Interviewer: The target is an IDEAL domain-containing protein from Bacillaceae.

Target sequence: MKYEISFKENDKGLEVNVPSCISPVAILLMGDIQSNGEPWINLIHKVLKGESSYEECTGNNCTLEIKKDITKIIDNYSEDEEECIIETIELKKIIELWVRKINNI

Starting minibinder sequence: RIITQKRTLEPIPKPDGSPYVRMNLYGVSPEGEKTLKSSMEILFDKLLSMLERHLERLERTKEKGYKVDGLDENIREIKSLIKFLKEVSQ

Modelled complex:
């Protein structure tokens, strides 16, 4: 994977650390995806396969604006709506890693 | 420090270094009282704006039929919170 990702288990579940340039990804994983990655992965797949050119999806904290090459992640509750841009394929890899980790604890 | 117990509020940083507003609940001078009201109004308006924008985006997700966990409950809770905040702000 392009990004260095680390996990920490605690009494409240699984924590994730990501590089600061993609900090909204950590909020997405812990707050929006949690243990159920299927809806998010399916939307990303739809765009990556070319079945759609753009998809938007909002969870508890974040909004994803998904394009084939890049995805924008917006934290709706950060000061000034903190956002990042990440390669869509790299985001998919990170979400799949998170789901494997959280389902095996 | 402008929030010394009888003066004014000052922002306190979040763990990531972003500023946010805090208030001292147990003593405020007349000058601090005016600053407290202004800071509370700013925080309130910002929270309401965030909630309304988030709700709009959640409703778009629901309209598309996406099966995001807790979507309907989240929409109901945010609508209730918005209603509450508007009622207490009159």
């Amino acid at each position: 994977m392009k990004y260095e990702i680390s996990f920490k288990e605690n009494d409240k579940g699984l924590e994730v650390n990501v590089p600061s340039c993609i900090s909204p990804v950590a909020i997405l994983l812990m707050g929006d995806i949690q243990s159920n990655g299927e809806p998010w992965i399916n939307l990303i797949h739809k765009v990556l396969k070319g079945e759609s050119s753009y998809e938007e999806c909002t969870g508890n904290n974040c909004t994803l604006e998904i394009k084939k090459d890049i995805t924008k992640i917006i934290d709706n509750y950060s000061e000034d709506e903190e956002e990042c841009i990440i390669e869509t394929i790299e985001l998919k890899k990170i979400i799949e890693l998170w789901v494997r980790k959280i389902n095996n604890i | 420090r402008i929030i010394t117990q009888k003066r004014t509020l000052e922002p306190i940083p979040k763990p990531d270094g972003s500023p946010y507003v805090r208030m001292n609940l147990y003593g405020v001078s007349p000058e601090g009282e005016k600053t407290l009201k202004s800071s509370m109004e700013i925080l309130f308006d910002k929270l309401l704006s965030m909630l309304e924008r988030h709700l709009e985006r959640l409703e778009r997700t629901k309209e598309k039929g996406y099966k995001v966990d807790g979507l309907d409950e989240n929409i109901r809770e945010i609508k209730s919170l918005i209603k509450f905040l508007k009622e207490v702000s009159q």

Designer: Every structure and effect on binding here is a computed prediction, plausible but unmeasured.

Interviewer: What does N74→S do in the binder's second helix?

Designer: It is predicted to be harmless but no help, so the starting design remains the current lead. The pose shifts, and the shorter serine keeps asparagine's hydrogen bond to target N60, which may be all this position needs.

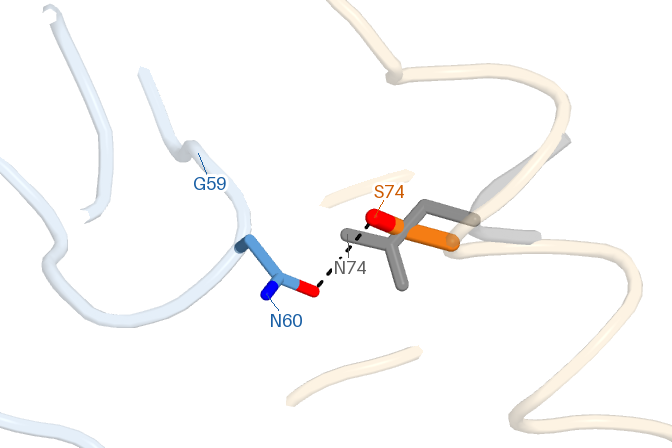
Binder N74→S beside target G59 and N60, with the old side chain gray, the new one orange and target residues blue. Only one of the repeated predictions is pictured each time, with dashes for its possible hydrogen bonds; the text follows the consensus of the predictions, so the two can differ.

Interviewer: And M50→L, in the first helix?

Designer: That is predicted to impair binding and is dropped. Both side chains rest against target Y77, but binder R57 loses contact with target T63. Branched leucine may fit less comfortably than flexible methionine.

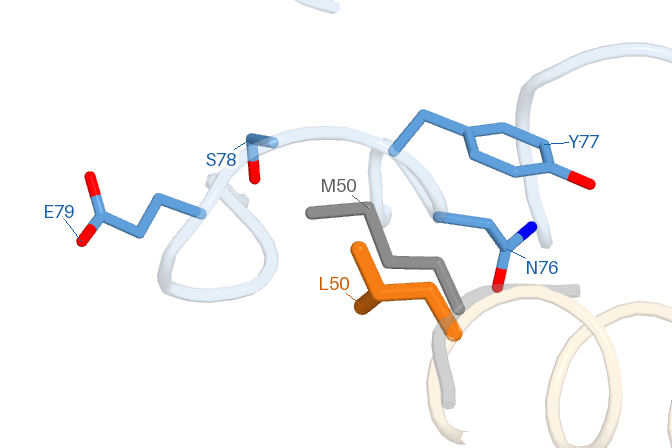
Binder M50→L with target N76, Y77, S78 and E79.

Interviewer: What about D69→N in the loop between the helices, with L71→I in the second helix?

Designer: The pair is predicted to improve binding and gives us a new current lead. Aspartate hydrogen-bonds to target N36; in a shifted pose, asparagine also reaches target Q34 and the I33 backbone. Binder K67 gains a backbone bond to target N36, while position 71 gives up a faint contact with target T58. Asparagine can donate hydrogen bonds as well as accept them, a plausible advantage, though neither mutation is tested alone.

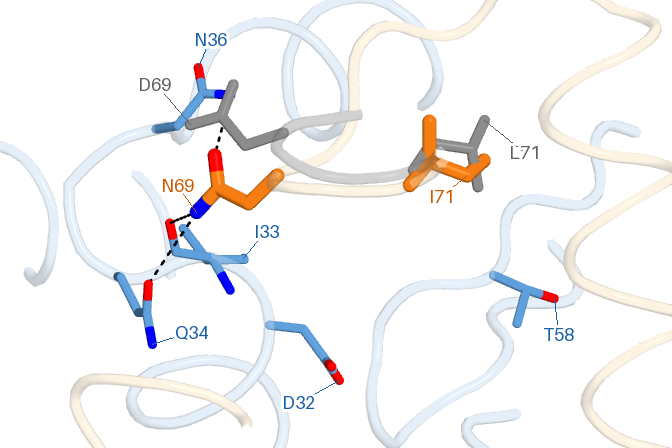
Binder D69→N and L71→I with target D32, I33, Q34, N36 and T58.

Interviewer: How does I2→E fare, near the binder's N-terminus?

Designer: It is predicted to bind worse, so isoleucine stays. Neither residue touches the target consistently, but the pose moves and binder N69 loses its bond to target Q34. The effect seems indirect.

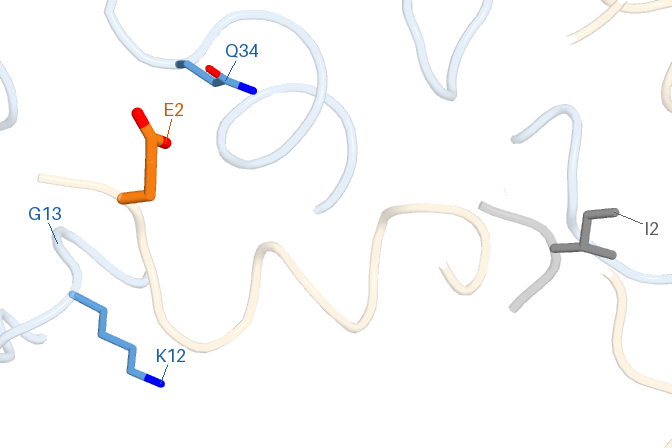
Binder I2→E near target K12, G13 and Q34, with the old binder overlaid on the new pose.

Interviewer: And the loop mutations R1→G and I12→V?

Designer: Predicted binding is about unchanged, and neither is kept. The old residues have no stable partners. Glycine grazes target E79, while valine bonds backbone to backbone with target L14 and nestles against M30, Q34, W98 and I102. Binder R7 and L9 gain contacts too, although N69 lets go of target Q34. A broader interface need not be a better one.

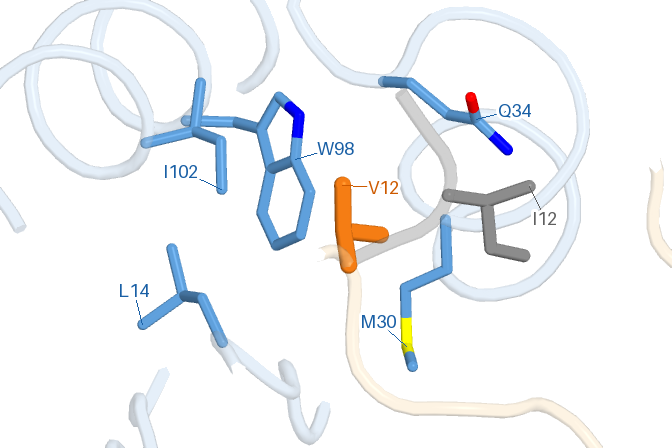
Binder I12→V with target L14, M30, Q34, W98 and I102, the old binder overlaid on the new pose.

Interviewer: What happens with Y66→R, in the loop between the helices?

Designer: It is predicted to be very harmful and is set aside. Both residues lie against target L43 and C57. Arginine turns the hydrogen bond with target E55 into a salt bridge and bonds to the E56 backbone. However, the pose shifts, and binder L58, K67 and N69 lose their links to target G59, N36 and I33, respectively. Those losses may outweigh the charge pairing.

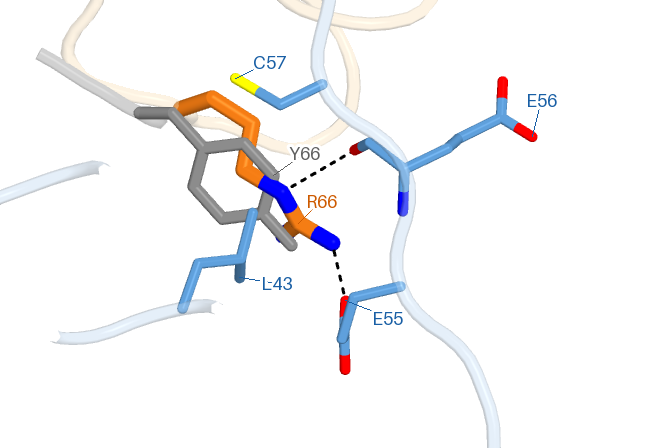
Binder Y66→R with target L43, E55, E56 and C57.

Interviewer: What about Q5→I with L9→K, in the first strand?

Designer: They are predicted to be neutral, so the current lead stands. The pose changes, but neither position holds on to the target before or after.

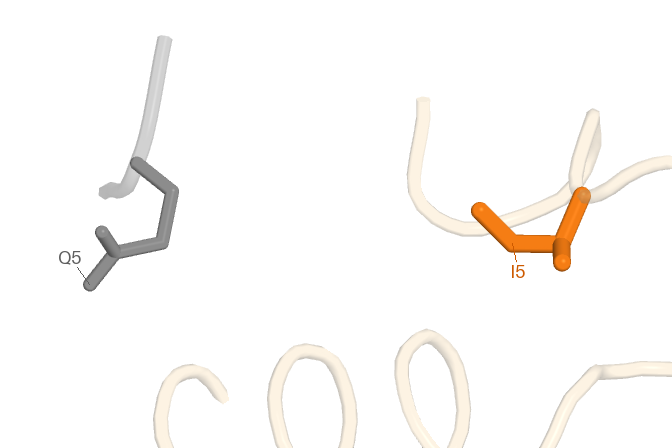
Binder Q5→I, with the old binder overlaid on the new pose and no target residue nearby.

Interviewer: And L58→Y in the first helix, together with N69→Y?

Designer: This variant is predicted to bind far worse and is discarded. In the current lead, L58 sits against target T58 and G59, and N69 bonds to target I33, Q34 and N36. With the tyrosines, the binder cannot be placed reliably. Bulky rings may crowd these sites, but either mutation could be responsible.

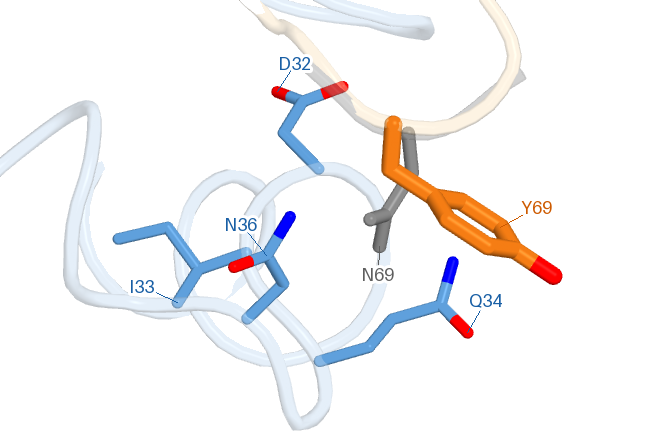
Binder N69→Y with target D32, I33, Q34 and N36.

Interviewer: How do the loop neighbours K67→V and V68→L do?

Designer: Together they are predicted to impair binding, and both are dropped. Position 67 trades its backbone bond to target N36 for a glancing contact with P39. Leucine keeps valine's contact with target W40 and adds C57, but the pose shifts and binder N69 loses target I33 and Q34. The extra hydrophobic contact may not repay the lost hydrogen bonds.

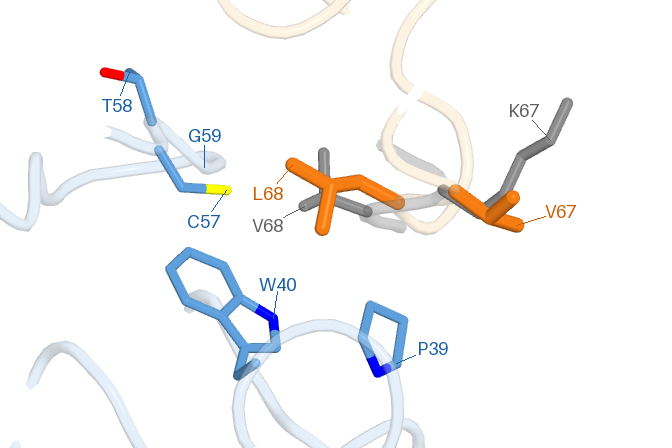
Binder K67→V and V68→L with target P39, W40, C57, T58 and G59.

Interviewer: What about R60→Y in the first helix, plus K67→W?

Designer: That is predicted to be very harmful, leaving the current lead in place. R60 forms a salt bridge with target E56, and K67 a backbone bond with target N36, whereas the variant has no dependable pose. Losing the charge pair could matter, as could the added bulk.

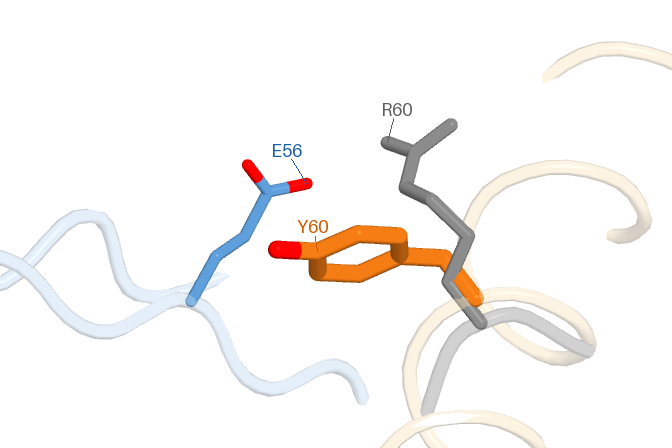
Binder R60→Y with target E56.

Interviewer: And H54→Y, in the same helix?

Designer: The design is predicted to bind worse, so histidine stays. It touches target N60, N76 and Y77 and hydrogen-bonds to Y77 and the G59 backbone. Tyrosine bonds to the target's G59 and N60 backbones but loses the Y77 bond. Despite gains elsewhere, binder L51, R53 and L58 lose contacts, suggesting that the larger ring displaces the helix.

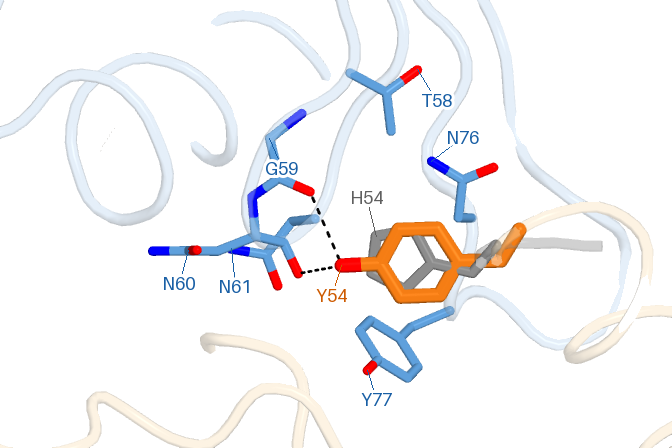
Binder H54→Y with target T58, G59, N60, N61, N76 and Y77.

Interviewer: What comes of P11→I in the first strand, with E59→K in the first helix?

Designer: They are predicted to improve binding greatly, and both join the current lead. Neither position has a steady target contact before or after. Yet the pose shifts, binder R7 bonds to target N61, and binder R7 and M23 settle against target Y77. Replacing proline may regularize the strand, or the charge reversal may alter the binder's internal interactions; this round cannot separate them.

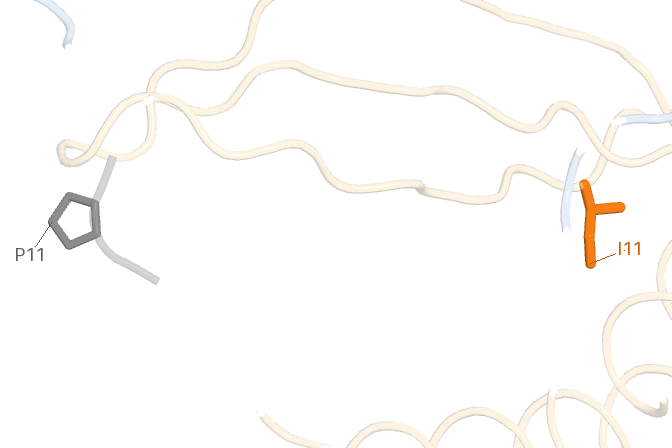
Binder P11→I, with the old binder overlaid on the new pose and no target residue in range.

Interviewer: What if I2→E and Y66→R are now combined?

Designer: The combination is predicted to bind far worse and is not kept. In this lead, I2 lies against target Q34, W98 and I102, while Y66 still meets target L43, C57 and E55. The variant has no trustworthy pose. A charge beside tryptophan and isoleucine could be costly, but the blame cannot be assigned.

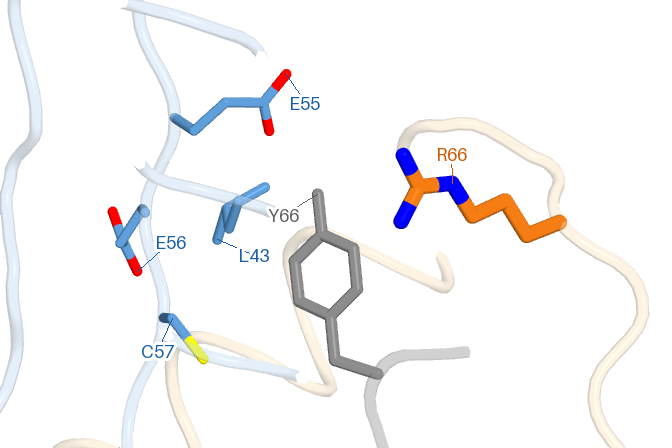
Binder Y66→R with target L43, E55, E56 and C57, the variant overlaid on the earlier pose.

Interviewer: And K67→P?

Designer: It is predicted to be harmless, without displacing the current lead. Proline keeps the backbone bond to target N36 and adds contact with P39, so lysine's side chain appears dispensable.

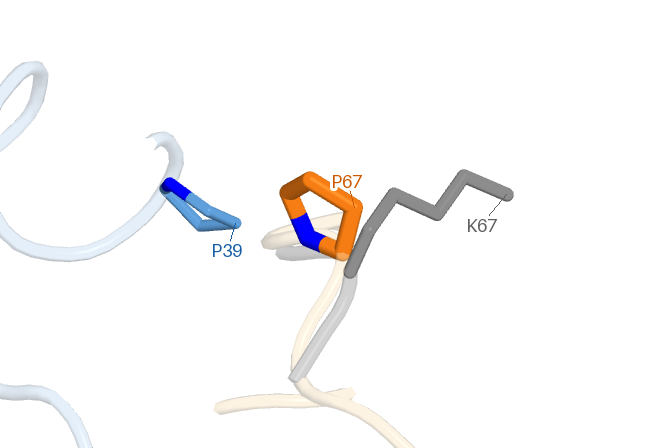
Binder K67→P beside target P39.

Interviewer: How about I2→A with R7→L, in the first strand?

Designer: They are predicted to impair binding severely, and neither is retained. Alanine loses isoleucine's contacts with target Q34, W98 and I102. Leucine loses arginine's hydrogen bond to target N61, salt bridge to D75 and contact with Y77. Either loss could loosen this end of the binder.

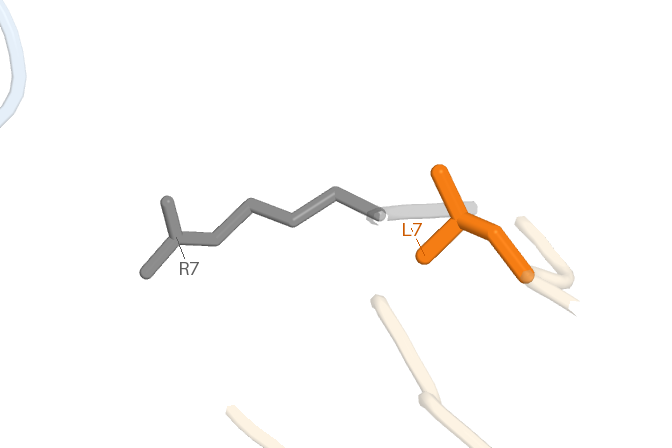
Binder R7→L, with the old binder overlaid on the new pose and no target residue close by.

Interviewer: What does I3→V do in the N-terminal loop?

Designer: It is predicted to bind about equally well, so isoleucine remains. I3 lies along target K12 through E15, with a backbone bond to L14, while valine only brushes target Q34. Those contacts apparently contribute little.

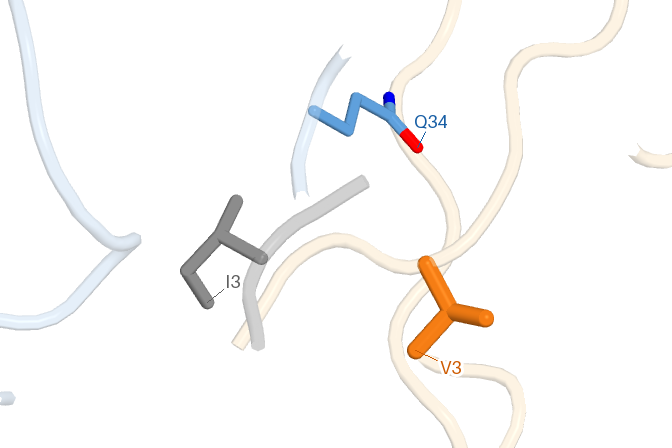
Binder I3→V near target Q34, with the old binder overlaid on the new pose.

Interviewer: And Y66→R alone, on this lead?

Designer: Here it is predicted to be helpful and enters the current lead. Arginine again keeps tyrosine's contacts with target L43 and C57, forms the E55 salt bridge and bonds to the E56 backbone. This time the neighbouring contacts survive, and binder I3 and Q5 gain contacts with target Q34 and N60, respectively. P11→I and E59→K may have produced a pose that accommodates arginine.

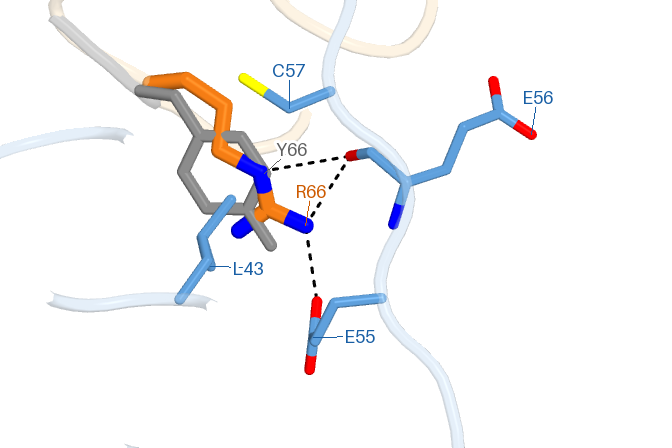
Binder Y66→R among target L43, E55, E56 and C57.

Interviewer: What about M23→Y, in the second strand?

Designer: It is predicted to bind much worse, so methionine stays. Its packing against target Y77 gives way to a bond between their backbones. Binder K46 gains a salt bridge to target E79, but binder Q5, R7 and N69 lose links to target N60, Y77 and D32, respectively. The rigid ring probably disturbs the fit around Y77.

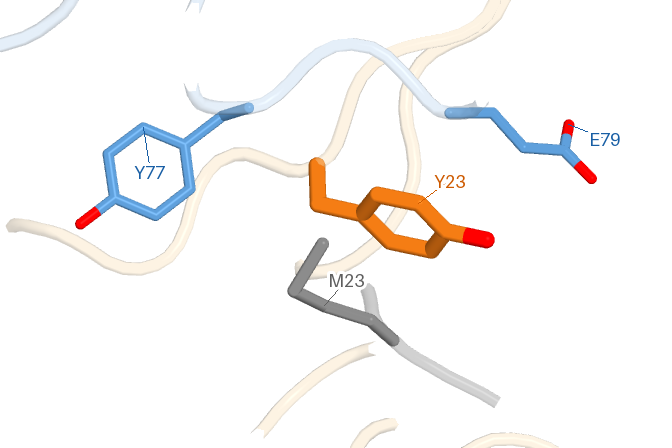
Binder M23→Y with target Y77 and E79, the old binder overlaid on the new pose.

Interviewer: Which design comes out best overall?

Designer: The one carrying P11→I, E59→K, Y66→R, D69→N and L71→I. It is predicted to bind far better than the start, with a confidently modelled interface.

Final sequence: RIITQKRTLEIIPKPDGSPYVRMNLYGVSPEGEKTLKSSMEILFDKLLSMLERHLERLKRTKEKGRKVNGIDENIREIKSLIKFLKEVSQ

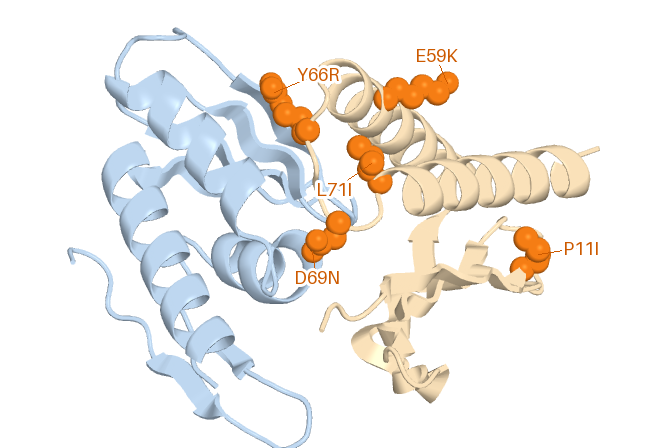
The final complex, with the target pale blue, the binder pale orange and side chains that differ from the start as orange spheres.

Interviewer: What does this target want from a binder?

Designer: The predictions favor surrounding target Y77 with flexible methionines at binder positions 23 and 50, histidine at 54 and probably arginine at 7. Along the first helix, they place binder L58 against target T58, and binder R53 and R60 opposite target E81 and E56. In the following loop they favor valine at 68 against target W40, an amide at 69 bonding to the target's D32 to N36 stretch, and arginine at 66 facing target E55, though only with I11 and K59 present.

They argue against glutamate at binder position 2, tyrosine at 23 or 54, and paired aromatic replacements at 58 and 69 or 60 and 67. Above all, they favor new contacts that leave the existing packing and hydrogen bonds intact.